The target was AmmeMemoRadiSam system protein A from Oceanospirillales, possibly a single domain of it: MAPISSTESPLTPALQQQLLQLARRAISQGCQQETLRPPPTDALEPPLRVPTAGFVTLTQQGQLRGCMGSLEARRPLAEEIVEDACSAAFRDPRFPPLTGEELPRTRIEISLLSPLEAVAAECREALLAQLRPGVDGLLIESGGNQATFLPQVWEQLPEGDRFLDHLLRKAGLNPARWPEPMNAYRYQVHHFSEPAPG

The starting design was an 88-residue minibinder: MNLWELLDEFFEEYQKRYPISFPVEGSYEEVKRYMEELMKEFRRFLKERGREELMEEYAEFVEENLEFLKKFGKFIWPIPSPSGLERL

Folding the sequences together gives this model.
Amino acid sequence: MAPISSTESPLTPALQQQLLQLARRAISQGCQQETLRPPPTDALEPPLRVPTAGFVTLTQQGQLRGCMGSLEARRPLAEEIVEDACSAAFRDPRFPPLTGEELPRTRIEISLLSPLEAVAAECREALLAQLRPGVDGLLIESGGNQATFLPQVWEQLPEGDRFLDHLLRKAGLNPARWPEPMNAYRYQVHHFSEPAPG
Amino acid sequence: MNLWELLDEFFEEYQKRYPISFPVEGSYEEVKRYMEELMKEFRRFLKERGREELMEEYAEFVEENLEFLKKFGKFIWPIPSPSGLERL
Repeated sequence: MAPISSTESPLTPALQQQLLQLARRAISQGCQQETLRPPPTDALEPPLRVPTAGFVTLTQQGQLRGCMGSLEARRPLAEEIVEDACSAAFRDPRFPPLTGEELPRTRIEISLLSPLEAVAAECREALLAQLRPGVDGLLIESGGNQATFLPQVWEQLPEGDRFLDHLLRKAGLNPARWPEPMNAYRYQVHHFSEPAPG
Repeated sequence: MNLWELLDEFFEEYQKRYPISFPVEGSYEEVKRYMEELMKEFRRFLKERGREELMEEYAEFVEENLEFLKKFGKFIWPIPSPSGLERL
């Protein structure tokens, strides 16, 4: 069984640019109170048809302006990105709905999750052995308790024990008592952004 | 100033006191808790400016978008902060 390559981008630069432009068009049309539908599935290049989990991050002058996405790869990539772009722009309760006036100073970043890879979780030590600091995101679940940390969290919690302890607490689980059953999945995030404005 | 202009002003100052690295992340329950605290601070901000009447409009916006997040299983992906993570 071939391993999933975690270091390769799933998309060519041309396809990345196409997704960024689609996200921008969706937000622009949403600012005009119109809904953009993504192109029909049969008109999409094959990689854009693959169900893919991801999120869209909007920034202005390096500051977060909106961010929304899904952990489930439930719809074709292009459809997911259109939905996430509009959700980040207009449905993030932390921010006002984005306006057309804001759009020229708003930068779009798309982040795609690799497929979730189940990893050994029979005990704490087994799970820790599966993690690559700075590389892996981790999703855990037990008995309806679920949480995830993106790979970027390693910048703040570079030690695996602390990373895992905080994730367990985020899930509502006790770090001192390894849950049974415990399911764990690792993933990577590949991101690409529009060029910084001039 | 309308609600959204006041919210922008508030949030710009709020982020200076609680840098963007302060975690607001994840599923419905996490976002709901964050929004409840933010709304308390924003109500105080509006009261100081004689605009507390705008709170109802803002609360309605927040409620609608929290319901969307819950109903459609959406996640918000934060930029983590060591100080915020240690408080959890």

The site centered on the target's R91–P97 stretch, met by binder helices, and its strand around M68 and G69, which paired with a binder strand. The binder's last helix lay near target Q156. Nothing here was made or assayed; all structures and binding effects were computed. Each design was built from and compared with the reference, the best design so far.

By the model's reckoning, V62M/I76D was a far weaker binder than the start, with no reliable pose. V62 had only grazed target P93, whereas I76 had packed against target M68 and R94. Burying a charge there was plausibly costly, though the mutations were not separated.

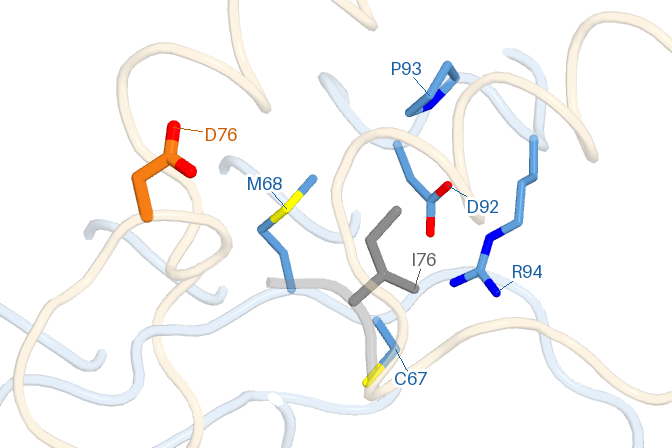
I76D on the earlier pose near target M68 and R94, with the old side chain gray, the new orange and the target blue. Only one of the repeated predictions is pictured each time, with dashes for its possible hydrogen bonds; the discussion ignores those that don't recur across predictions.

Predicted binding after F22Y/P78S was stronger, and this became the reference. Position 22 stayed out of steady contact, S78 brushed target L64 and R94, and binder N65 gained a hydrogen bond to target R91. Removing proline frees a backbone NH and may have suited the strand.

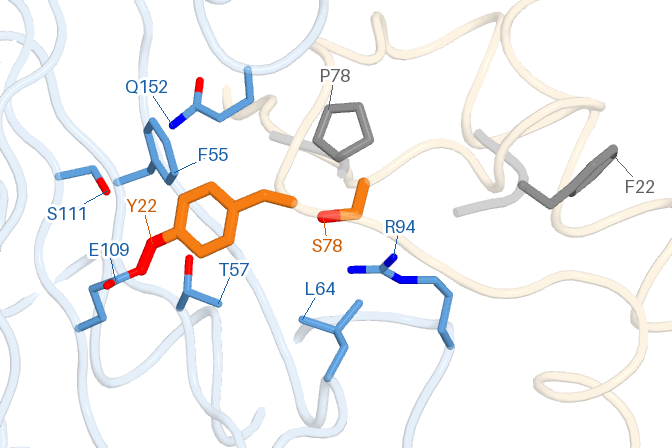
F22Y/P78S in the new pose, near target F55, L64, R94 and Q152.

The Y22Q/Y58M/F68D/L85V variant was expected to lose much of its affinity, and could not be confidently placed. F68 had covered target S87 and R91, and L85 target F149 and Q156; Y58 and Y22 had touched little or nothing. Stripping so much hydrophobic bulk may have harmed both fold and interface.

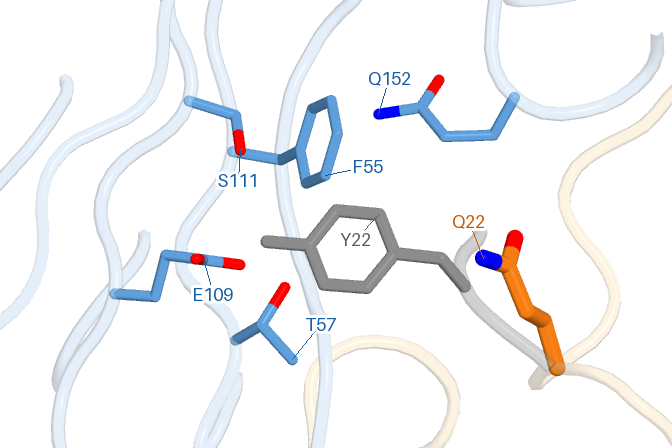
Y22Q on the earlier pose, near target F55, T57 and Q152.

With L7F/F11W, the modelled binder bound far less readily. Both larger rings kept their predecessors' target partners, P96 and F95 respectively. Binder F61 added packing on those residues, while K74 lost its salt bridge to target E83. These modest changes did not explain so large a drop.

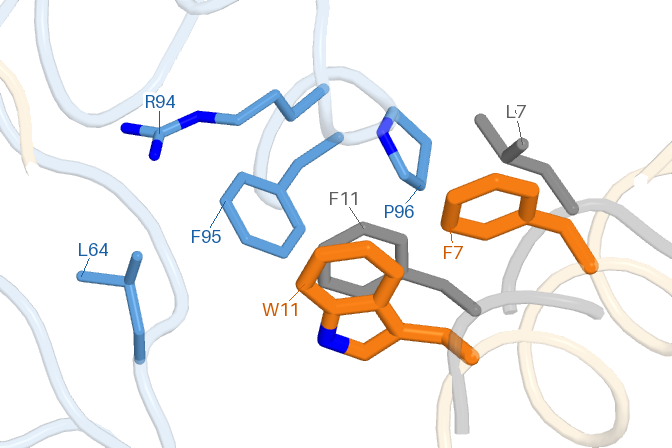
L7F/F11W beside target L64, R94, F95 and P96.

When P23R/F61L went into the binder, predicted affinity fell sharply and no dependable pose remained. P23 had made no steady contact, while F61 had rested on target P93 and P97. Leucine offers prolines less flat surface, but the arginine could equally have been responsible.

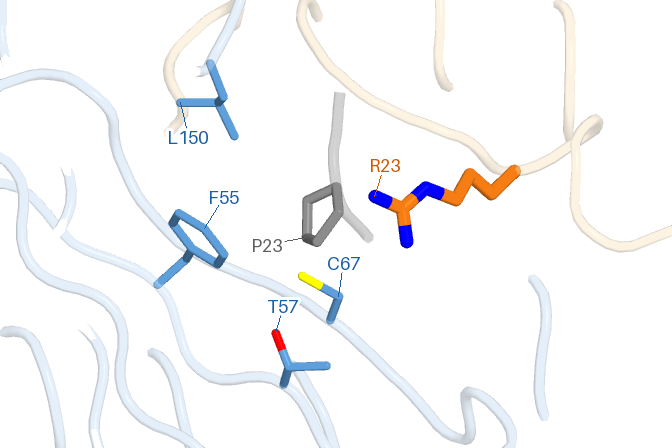
P23R on the earlier pose, near target F55, C67 and L150.

L7F/F61Q yielded a looser binder in the model, in a shifted pose. F7 moved from target P96 to R94 and F95, and Q61 kept P97 but left P93. Binder W4 lost target P97, and the N65 hydrogen bond disappeared. Both designs containing F7 had fared worse, suggesting that a ring fitted poorly there.

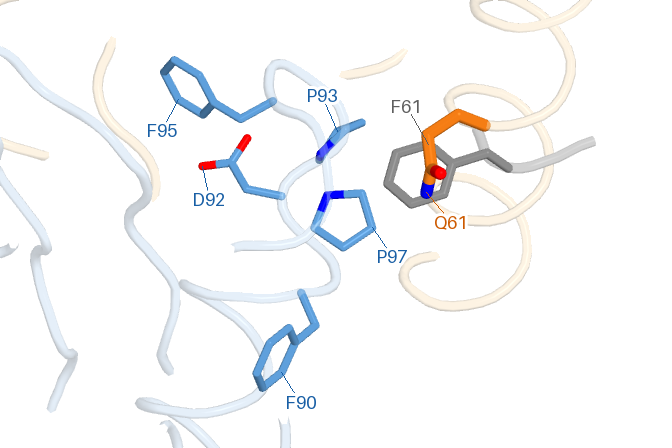
F61Q beside target P93, F95 and P97.

The model judged Y22K/E30D/N65Y/W77S a much weaker binder, without settling on a pose. N65 had hydrogen-bonded to target R91 and packed against it and P93, a space that tyrosine might overfill. The other replaced residues had touched the target lightly at most, though losing tryptophan could have unsettled the fold.

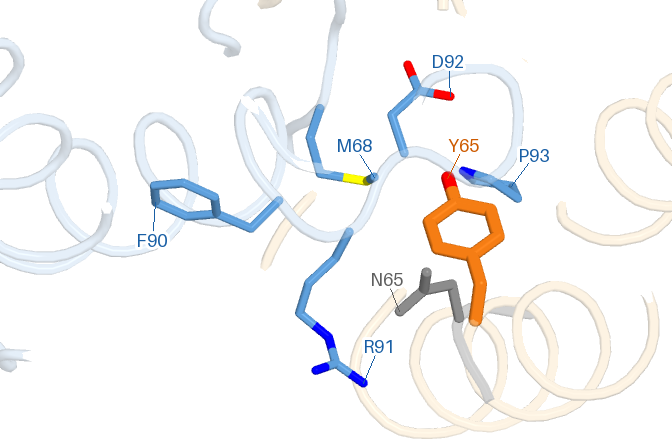
N65Y on the earlier pose, near target M68, R91 and P93.

Computed binding after E30Q/F75L/I76V/L85F was weaker. Q30 still just reached target K170, and L75 kept the backbone hydrogen bond to target G69, which needs no particular side chain. However, the shorter V76 only skimmed target C67 and M68, and F85 lost leucine's packing on target F149 and Q156. Either loss could have mattered.

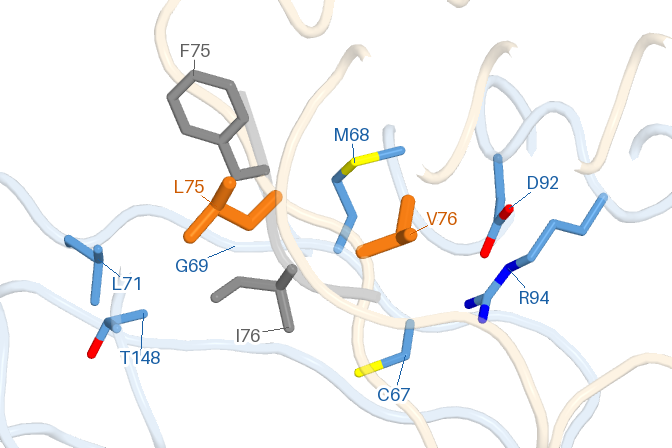
I76V/F75L beside target C67, M68 and G69.

L7N/Y34H was predicted to lose a great deal of affinity, and it docked differently. N7 gave up leucine's contact with target P96, and H34 merely brushed target P93 where tyrosine had packed on R94. A small polar residue at 7 was probably a poor match for proline's nonpolar ring.

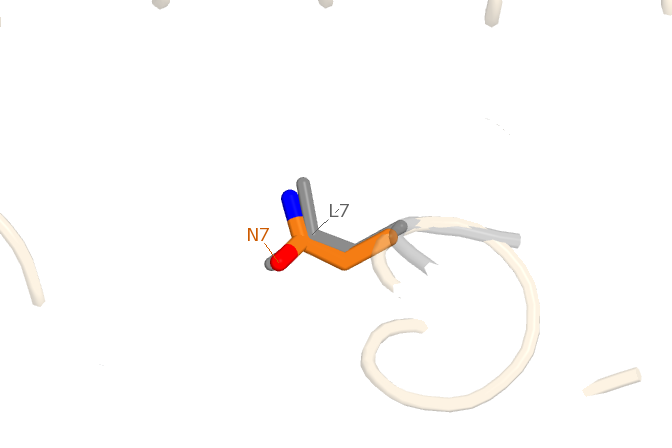
L7N in the new pose, with no target residue close enough to draw.

Carrying I20V/L66Q, the binder was expected to bind much less readily. Position 20 lost its faint contact with target L64 and R94, and neither residue at 66 made steady contact. The pose shifted, separating binder F68 from target S87 and binder K74 from target M68. The damage may have been indirect, through the binder's own packing.

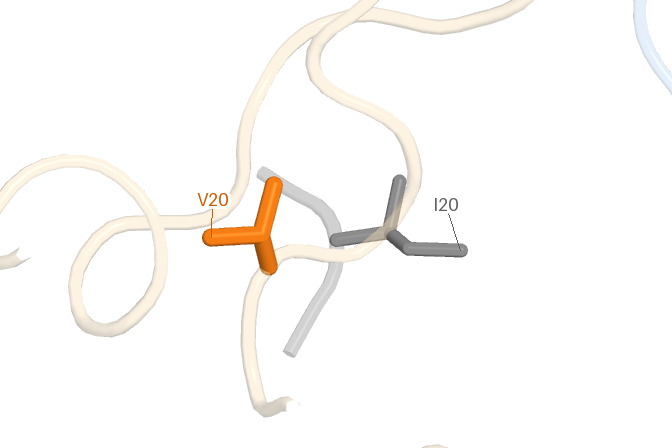
I20V in the new pose, with no target residue within drawing range.

With M35I/F68Y, modelled affinity fell. Y68 kept target R91 and traded packing on S87 for a hydrogen bond to E83. The branched I35 held target P93 but no longer reached R94, and binder N65 lost its bond to target R91. The new hydrogen bond apparently did not offset such losses.

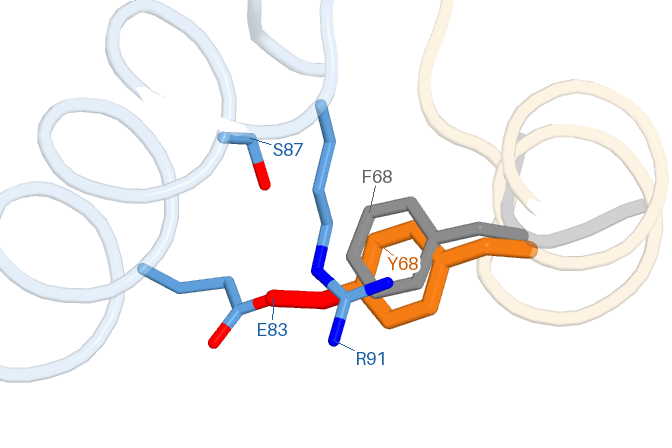
F68Y beside target E83, S87 and R91.

S21F/W77M gave a tighter predicted binder and became the reference. S21 had hardly touched target Q156; in a shifted pose, F21 packed on target T59 and L64. Flexible M77 lay against target R94, which tryptophan had only grazed, and binder L7 gained target R94 and F95. Better nonpolar fit at either mutated position could have explained the gain.

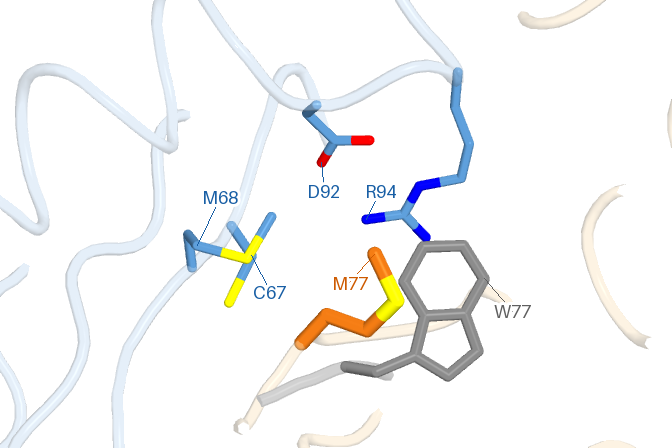
W77M beside target C67, M68, D92 and R94.

According to the model, F11W/G26L/F68Y/G84L was a stronger binder, and it took over as the reference. W11 kept packing on target R94 and F95 and added a hydrogen bond to the R94 backbone, which phenylalanine cannot donate. Y68 again bonded to target E83. Neither leucine made steady contact, though replacing glycines may have stiffened the binder. F11W and F68Y had each appeared in a losing design, so their value may have depended on accompanying mutations or the altered pose.

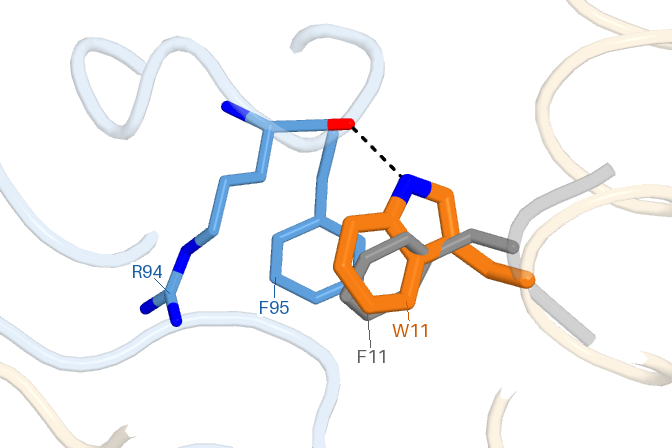
F11W beside target R94 and F95.

Predicted binding after E12D/Q15M/Y34L/Y68F was about the same, so the reference stayed. D12 still hydrogen-bonded to target Q63, and M15 exchanged a bond to the target's L64 backbone for packing on F95. L34 lost target R94 entirely, and F68 lost the bond to target E83. New packing by binder L84 and L88 around target F149, Q156 and L157 may have compensated.

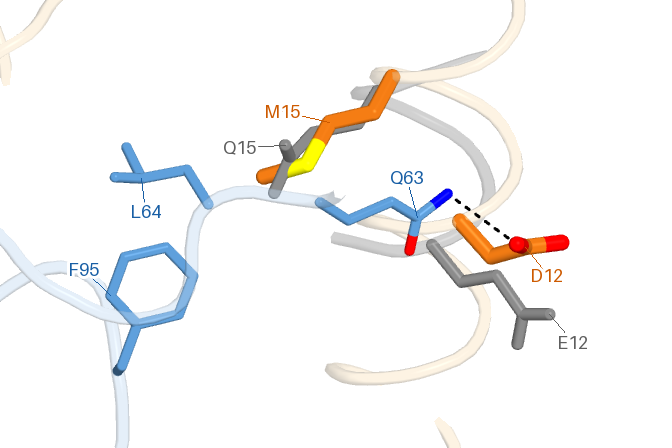
Q15M/E12D beside target Q63, L64 and F95.

The F61Q/S81P variant was expected to roughly keep the reference's affinity, and was not adopted. Q61 replaced packing on target P93, F95 and P97 with a hydrogen bond to the F95 backbone. P81 lost serine's bond to target Q156, while binder E30 gained a salt bridge to target K170. A ring at 61 thus seemed dispensable here, adding suspicion that L7F had hurt the earlier design containing F61Q.

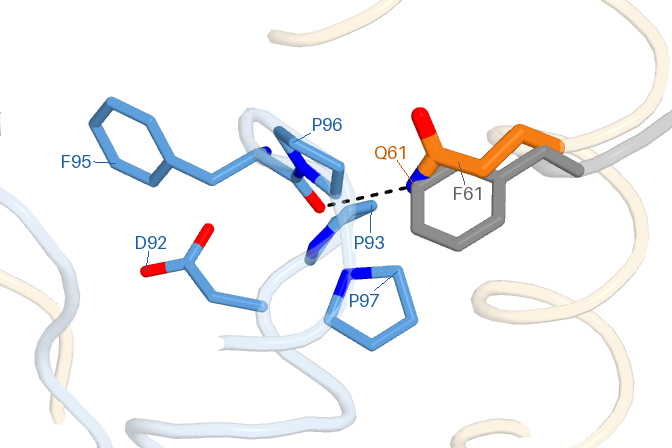
F61Q beside target P93, F95, P96 and P97.

The best design carried F11W/S21F/F22Y/G26L/F68Y/W77M/P78S/G84L, and was predicted to bind far better than the start, with a confident interface: MNLWELLDEFWEEYQKRYPIFYPVELSYEEVKRYMEELMKEFRRFLKERGREELMEEYAEFVEENLEYLKKFGKFIMSIPSPSLLERL

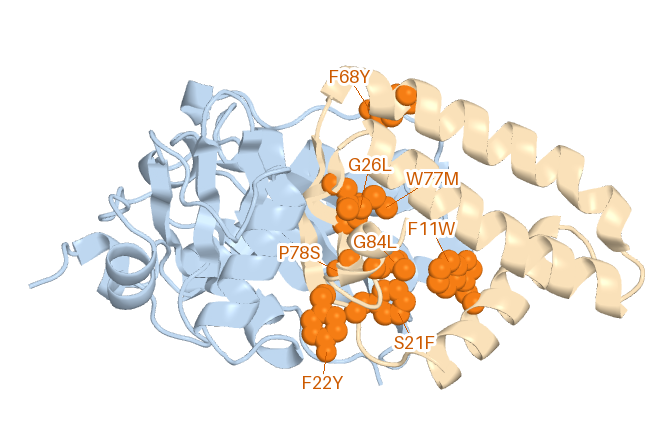
The final complex, target pale blue and binder pale orange, with side chains changed from the start as orange spheres.

The predictions favored a largely nonpolar cover for target P93–P97, built from binder W4, L7, W11, M35 and F61, with M77 along target R94. Leucine looked best at 7 and unbranched methionine at 35. On the binder strand, isoleucine at 76 packed on target F55 and L150 and paired with the G69 backbone, while serine suited 78. Binder F21 covered target L64, and Y22 and P23 lay against target Q152. Target R91 was met by a compact N65 and an aromatic ring at 68, either phenylalanine or tyrosine. Positions 12, 15, 34, 61 and 81 tolerated change in the final background.

The predictions disfavored designs with a ring or small polar residue at 7, a shorter or charged residue at 76, bulk at 65, aspartate at 68, or polar replacements for P23, L66 or residue 77. Every mutation was tried in company, so these preferences remained inferences about combinations.